Designing a minibinder against a bacterial thioesterase

The target is a bacterial thioesterase with this sequence: MFRVTIAVRADDLDPNGHVRGPAYLAYADHARWVCVRAAGIDPADLAARRIGPVNLETTVRFHRELVPGSEVSVSCEFRYSEGKTSRVEQEFRTPDGTLVASVSSVSGLLDLDRRRLLPGPGAYWQELAARPELLGLAPKTT

The starting minibinder has this sequence: DLRITLEVPGASPDEYDAQEFAERARELLAEALGEPSDAFLVTFTERHEVDEDGNLDDADGNPLPATLRVTIERR

In silico complex, binder last:
């Protein structure tokens, strides 16, 4: 399971020392992009093709309060369907393994010129990635 | 079995501290029911509408609407 370690910034805390809701969304987005880049997908290649990922639905579940001043580990598990969307399931854990939050995202791959979702986003990721297994896809042979 | 849902069309989570809202909502519910706050799960969902052809904009070029949904439910 791919994981990203994020240092919790003081600016991300509320007056009670708890991580603010918007910060969880930013951490989740960062972790997804780190994973995509680790799979070998360069944002410039997406821009050259005039395509880009778009987040269509984001669900945040708050399980426990995050300990201030610590790091969080954010996992990324990608899942695909036959339609125009895919899902990413992300778990936020403290170093001791405690689940503090989870984020479920529904995304698509957008034709940037038409602002219209492309069918089969998994096929695009499979073609573009050097290491598609990091995105929950079949590894390349060779 | 207890589930409370608020749905707000056009709202942006970035305009409101989602964690502060979640904490206040959980505290209010726990107080009303005489239960500890961690007996309840708070879920935020932001959804952007897409038409059946996959378009994000309407015919006039305006983005289709978004909604914010907040759900509080017993664990």
């Amino acid at each position: 399971m791919f994981r990203v370690t994020i240092a919790v910034r003081a600016d991300d805390l509320d007056p009670n020392g708890h991580v603010r809701g918007p910060a969880y969304l930013a951490y989740a987005d960062h972790a997804r992009w780190v994973c995509v880049r680790a799979a070998g997908i360069d944002p410039a290649d997406l821009a050259a093709r005039r395509i880009g990922p778009v987040n269509l639905e984001t669900t945040v579940r708050f399980h426990r309060e995050l300990v201030p001043g610590s790091e969080v580990s954010v996992s990324c598990e990608f899942r695909y369907s036959e339609g125009k969307t895919s899902r990413v399931e992300q778990e936020f854990r403290t170093p001791d393994g405690t689940l503090v939050a989870s984020v479920s995202s529904v995304s698509g791959l957008l034709d940037l010129d038409r602002r219209r979702l492309l069918p089969g986003p998994g096929a695009y990721w499979q073609e573009l990635a050097a290491r598609p297994e990091l995105l929950g896809l079949a590894p390349k042979t060779t | 079995d207890l589930r409370i849902t608020l749905e707000v069309p056009g709202a942006s989570p970035d305009e409101y501290d989602a964690q502060e809202f979640a904490e206040r909502a959980r505290e209010l519910l726990a107080e009303a029911l005489g239960e500890p706050s961690d007996a309840f799960l708070v879920t935020f969902t932001e959804r952007h509408e897409v038409d059946e052809d996959g378009n994000l904009d309407d015919a006039d070029g305006n983005p289709l609407p978004a909604t914010l949904r907040v759900t509080i439910e017993r664990r």

All structures and binding outcomes here are computed predictions, and nothing has been measured.

If we swap in F44W and N55R, does the binder hold the target any differently? Yes, it is predicted to lose hold. Binder residue 44 shifts from target Phe62 to Leu25, while binder Arg55 brings a positive charge near target Arg116. The surrounding loop loses backbone hydrogen bonds, but either substitution could be responsible. The starting sequence remains the working design.

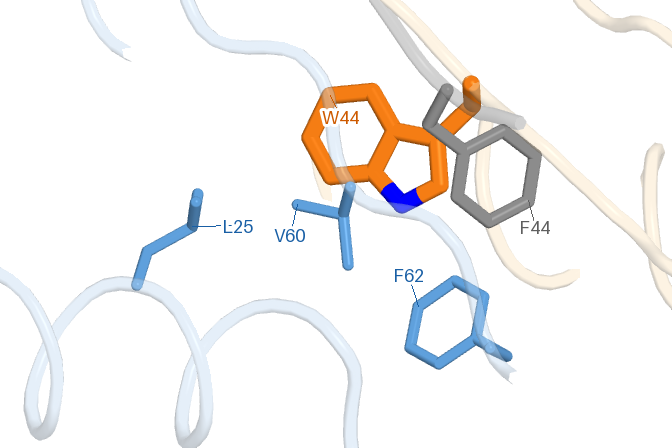
F44W with target Leu25, Val60 and Phe62, the old side chain gray, the new one orange and the target's residues blue. Throughout, dashed lines are the polar contacts of just the one model drawn; the text follows the consensus of the predictions, so the two can differ.

Would ordering R47K with D53E give us a better binder? No, the prediction is an equivalent one, so we keep neither. Both preserve charge. Lys47 lies against target Glu57 as the arginine did, and Glu53 keeps a backbone hydrogen bond to target Lys84, though not to Arg116.

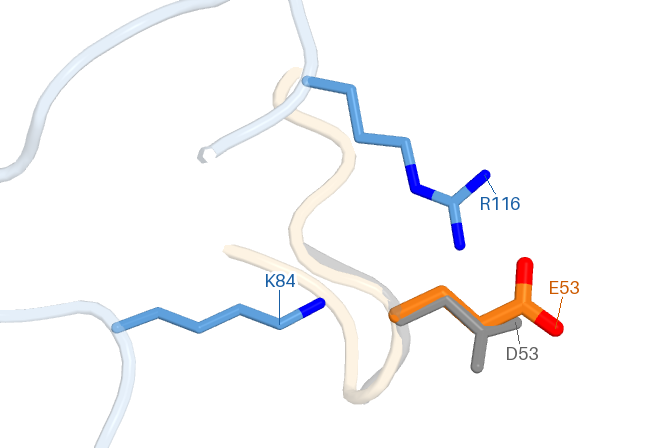
D53E with target Lys84 and Arg116.

Can D17Y with N55Q be regarded as beneficial? No, the pair is computed to be inconsequential and is dropped. Binder Asp17 only grazes the target, and tyrosine finds no lasting contact. Gln55 trades contact with target Arg116 for hydrogen bonds to the backbone of Arg114 and Arg115.

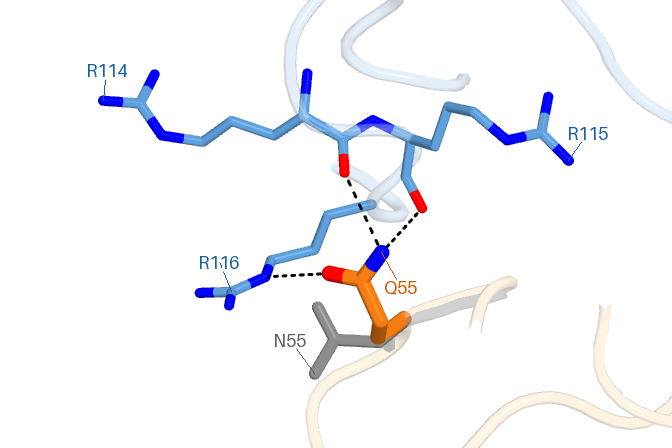
N55Q with target Arg114, Arg115 and Arg116.

Are Q19A and H48F tolerated without loss of affinity? Yes, predicted affinity is about the same, and the working design stands. Ala19 gives up a hydrogen bond to target Val19 and touches Phe62 instead. Phe48 preserves the histidine's packing and backbone pairing with target Leu56.

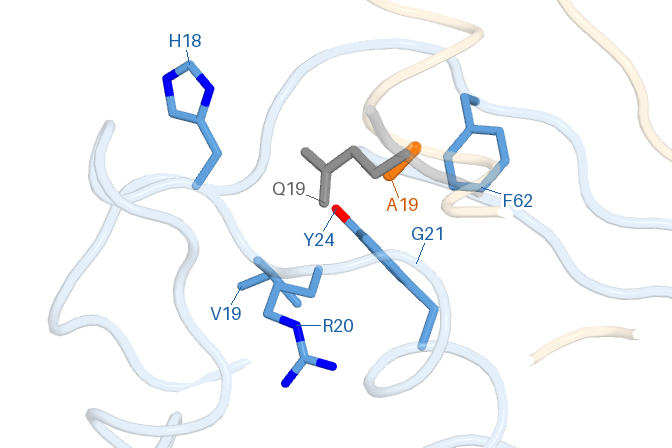
Q19A with target residues including Val19, Gly21 and Phe62.

Does swapping in F44W with E46L change the binder's hold? Yes, it is predicted to hold far better, and both substitutions enter the working design. The larger ring of Trp44 leaves target Phe62 to cover Leu25, Thr58 and Val60, while Leu46 keeps the backbone bond to target Thr58. In the binder's helix, Glu15 now reaches target Asn55 and Thr58, and Tyr16 meets target Pro22. Since F44W fared worse alongside N55R, its company matters: replacing a nearby carboxylate with leucine may give the tryptophan a more suitable, nonpolar setting.

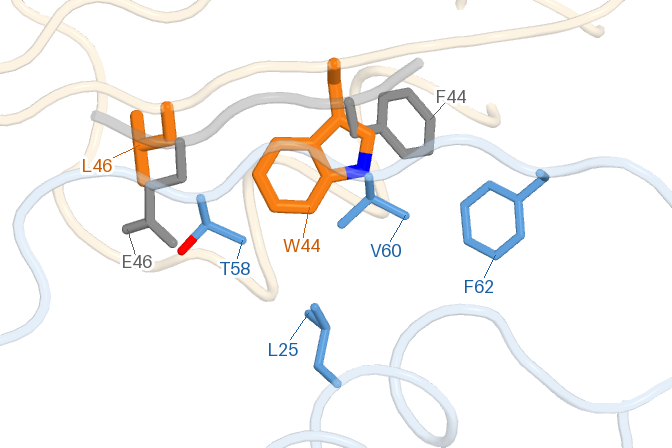
F44W and E46L with target Leu25, Thr58, Val60 and Phe62.

Would a candidate carrying E15Q and W44L be a better one to order? No, it is predicted to be far worse. Leu44 keeps its backbone bond but exchanges the tryptophan's broad packing for contact with target Phe62, and Gln15 lets go of target Asn55 and Thr58. Either loss could matter.

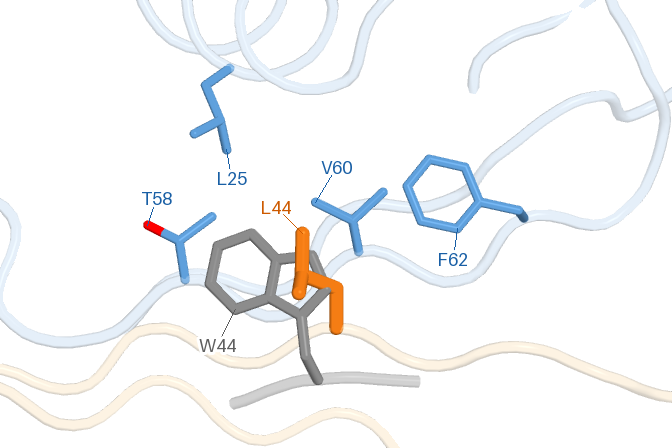
W44L with target Leu25, Thr58, Val60 and Phe62.

Is W44L beneficial when paired with Y16F? No, the modelled effect is strongly detrimental. Phe16 touches target Pro22 and Leu25 just as tyrosine did, so suspicion falls on Leu44, probably too small to replace the tryptophan. Binder Glu15 loses its contacts even without being substituted.

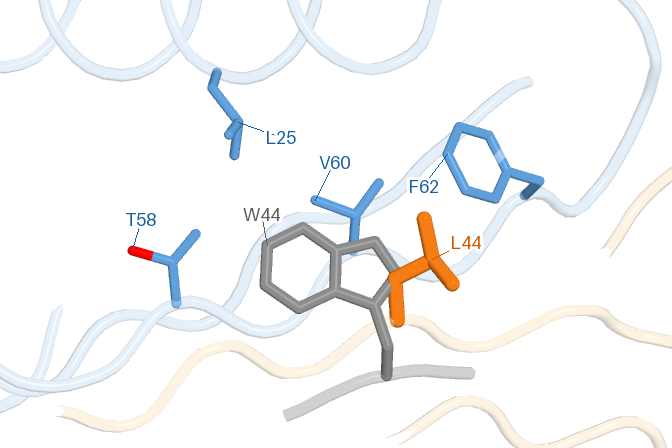
W44L beside target Leu25, Thr58, Val60 and Phe62.

Can the binder tolerate T45H with L56E? No, predicted affinity falls sharply. In the working design, Thr45 hydrogen-bonds to target Thr59, and binder Leu56 rests against target Val54 and Leu110. A carboxylate would plausibly suit that greasy patch poorly, but this candidate cannot be placed reliably on the target, so its contacts are unknown.

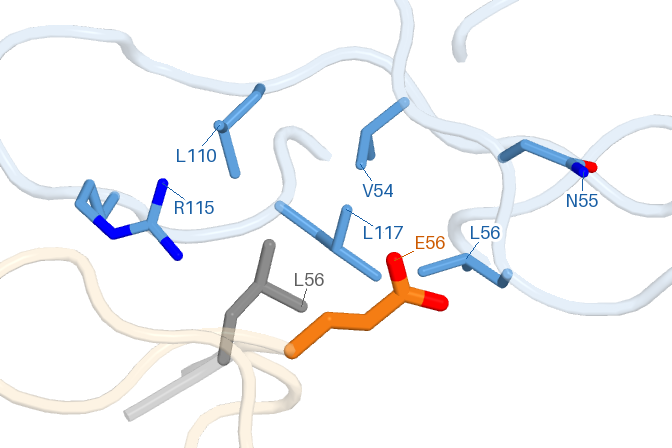
L56E, overlaid on the earlier design's pose, with target residues including Val54, Leu110 and Arg115.

If we introduce Y16E and V42L, does the hold change? Yes, it is predicted to improve, and both join the working design. Leu42 keeps valine's backbone pairing with target Phe62 and adds packing against that residue, presumably through its longer reach. Glu16 largely gives up the tyrosine's contacts, while binder Gln19 picks up target Pro22. The added packing is a plausible cause, though neither substitution is tested alone.

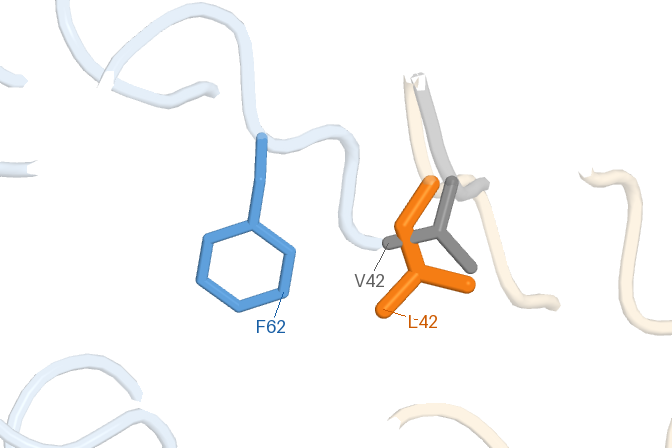
V42L with target Phe62.

Would ordering W44F with L46E improve on what we have now? No, we should expect a far worse binder. Restoring these starting residues preserves their backbone bonds, but Phe44 returns to target Phe62, abandoning the packing against Leu25, Thr58 and Val60. Binder Glu15 also disengages. Strand pairing alone seems insufficient.

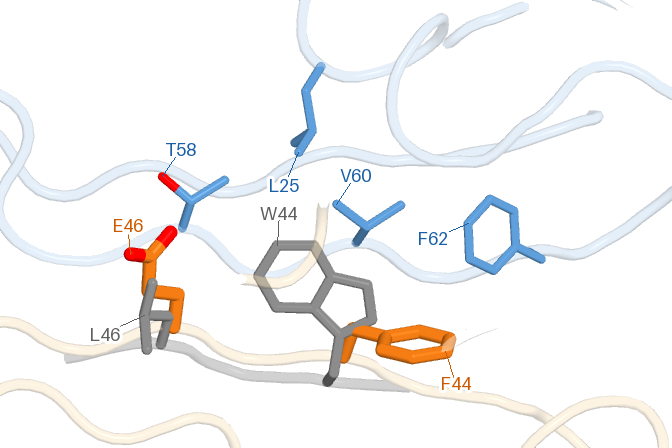
W44F and L46E with target Leu25, Thr58, Val60 and Phe62.

Do L42M and L56E benefit engagement of the target? No, they are computed to be highly detrimental. Met42 reproduces the leucine's contacts, whereas binder residue 56 moves from target Leu110 to Val54, and its loop loses contact with target Leu117 and Lys84. Both candidates carrying L56E fare badly, suggesting that this position needs a nonpolar side chain.

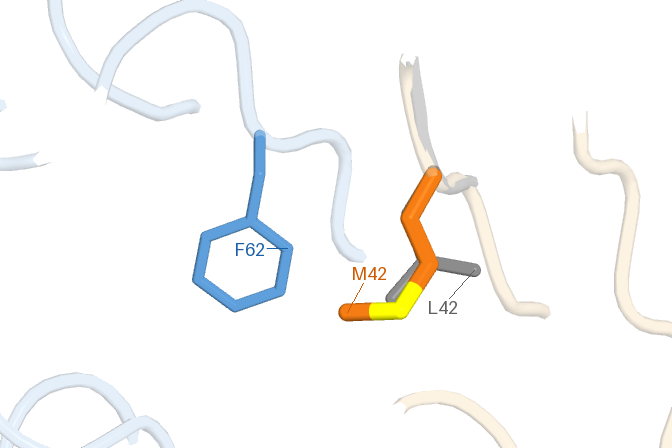
L42M with target Phe62.

Are L42I and W44H tolerated? No, much of the predicted affinity is lost. Ile42 still meets target Phe62, but His44 retains only target Val60, losing Leu25 and Thr58. A smaller, more polar ring appears to be a poor stand-in for tryptophan.

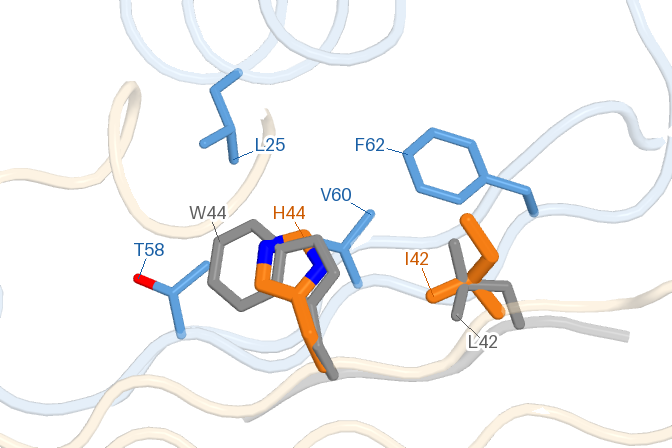
W44H and L42I with target Leu25, Thr58, Val60 and Phe62.

Does the binder hold on any differently with W44F and L46Q? Yes, its modelled hold is far weaker. Both positions keep only their backbone bonds, and binder Glu15 again detaches. Glutamine is neutral, so a charge at 46 cannot be the whole explanation for the earlier result with W44F and L46E.

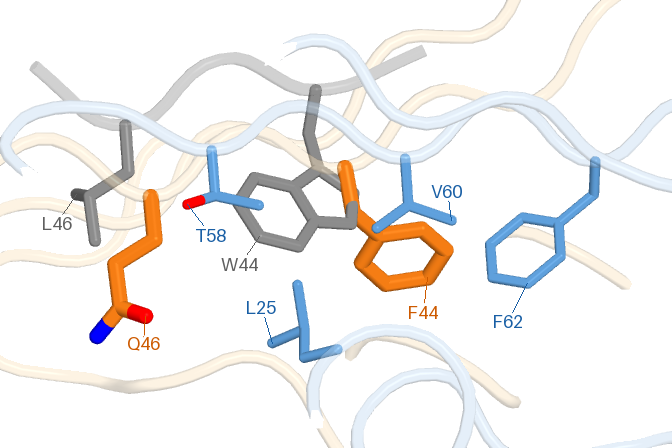
W44F and L46Q with target Leu25, Thr58, Val60 and Phe62.

Would we get a better binder by ordering Q19F with L42A? No, the prediction is a worse one. Phe19 keeps target Gly21 and Phe62 but loses Pro22. Little Ala42 loses both packing and backbone pairing with target Phe62, consistent with a need for more bulk there.

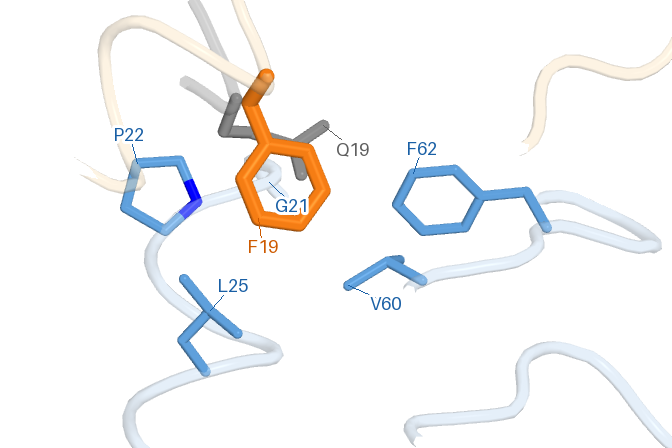
Q19F with target Gly21, Pro22, Leu25, Val60 and Phe62.

Can we count T45L with L46T as beneficial? No, the pair is predicted to be very detrimental. Leu45 still touches target Glu57 but has no hydroxyl to bond with Thr59. Thr46 keeps its backbone pairing while offering less nonpolar surface than leucine. Either change might account for the drop.

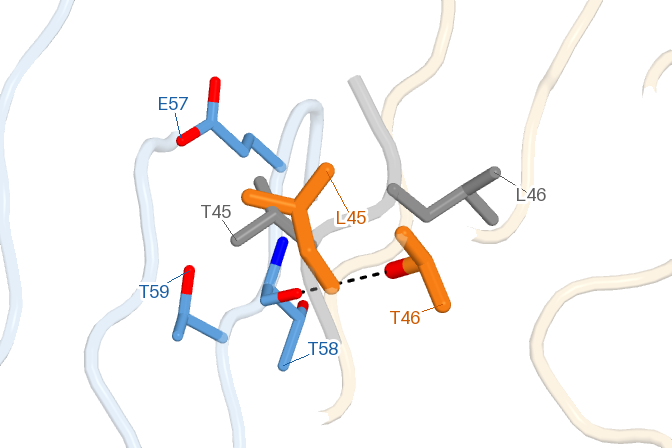
T45L and L46T with target Glu57, Thr58 and Thr59.

Is affinity preserved with E16L and Q19M? No, it is computed to fall. Leu16 gains target Pro22, and Met19 adds target Leu25 and Val60, yet binder Glu15 loses its hydrogen bonds to target Asn55 and Thr58. The extra nonpolar contact may not repay that loss.

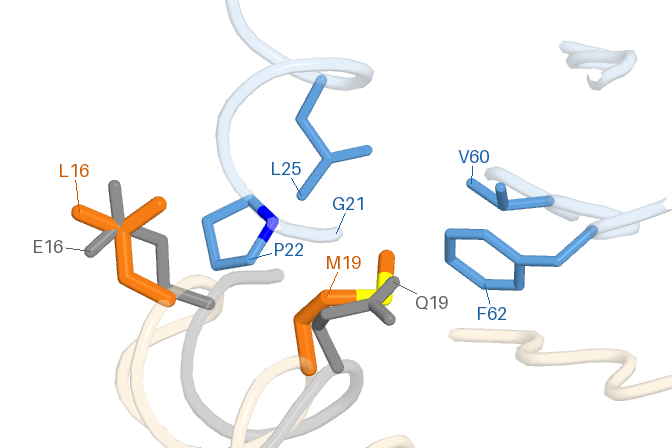
Q19M and E16L with target Gly21, Pro22, Leu25, Val60 and Phe62.

If we swap in H48M and N55D, is the hold any different? Not really, according to the prediction, so neither is kept. Met48 preserves the histidine's contacts with target Leu56. Binder Asp55 forms a salt bridge with target Arg116, perhaps worth little where water competes for both charges.

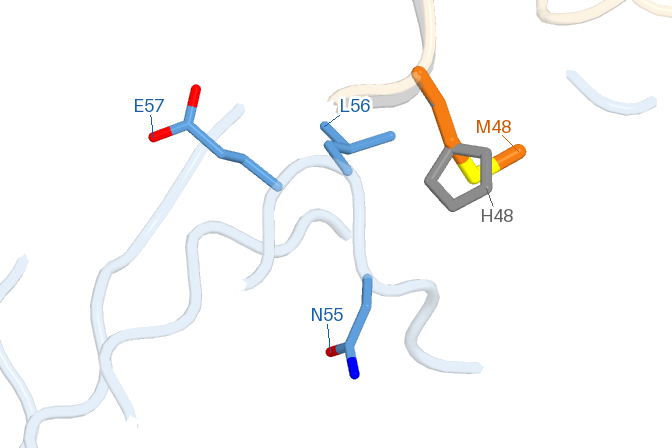
H48M with target Asn55, Leu56 and Glu57.

Would ordering T43E with N55R give a better binder? No, an equivalent one is expected, and the working design stands. Where Thr43 hardly reached the target, Glu43 forms a salt bridge with its Arg61. Binder Arg55 bonds to the backbone of target Arg114 but sits near the like charge of Arg116. Gains and losses may cancel, or both may be small.

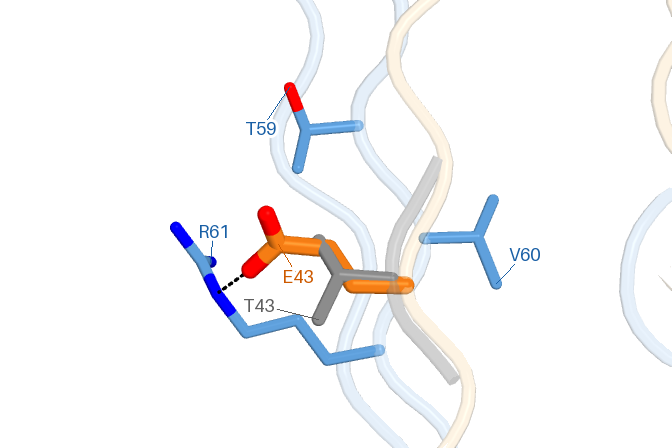
T43E with target Thr59, Val60 and Arg61.

The best design overall carries Y16E, V42L, F44W and E46L, and is predicted to bind far better than the start, with a confidently modelled interface. Its sequence is: DLRITLEVPGASPDEEDAQEFAERARELLAEALGEPSDAFLLTWTLRHEVDEDGNLDDADGNPLPATLRVTIERR

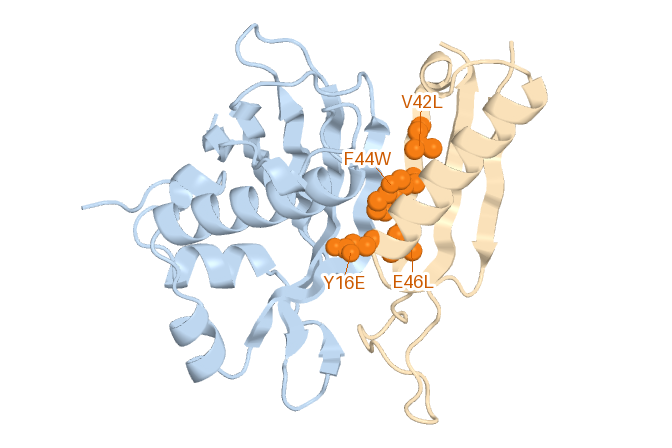
The final complex, target pale blue and binder pale orange, with side chains that differ from the start as orange spheres.

What, then, does this target want? The predictions favor a binder strand whose residues 42, 44, 46 and 48 pair with the backbone of target Phe62, Val60, Thr58 and Leu56. On that strand they favor tryptophan at 44, spanning target Leu25, Thr58 and Val60, together with leucine at 46, a leucine-sized side chain at 42 and a hydrogen-bonding threonine at 45. Around it, they favor binder Glu15 bonded to target Asn55 and Thr58, and a nonpolar binder residue 56 against target Leu110.

They argue against smaller residues at binder position 44, polar ones at 46, alanine at 42 and glutamate at 56, while added salt bridges bring no clear gain and position 48 accepts several bulky side chains. Because every candidate changes two residues, these preferences for individual positions remain inferences.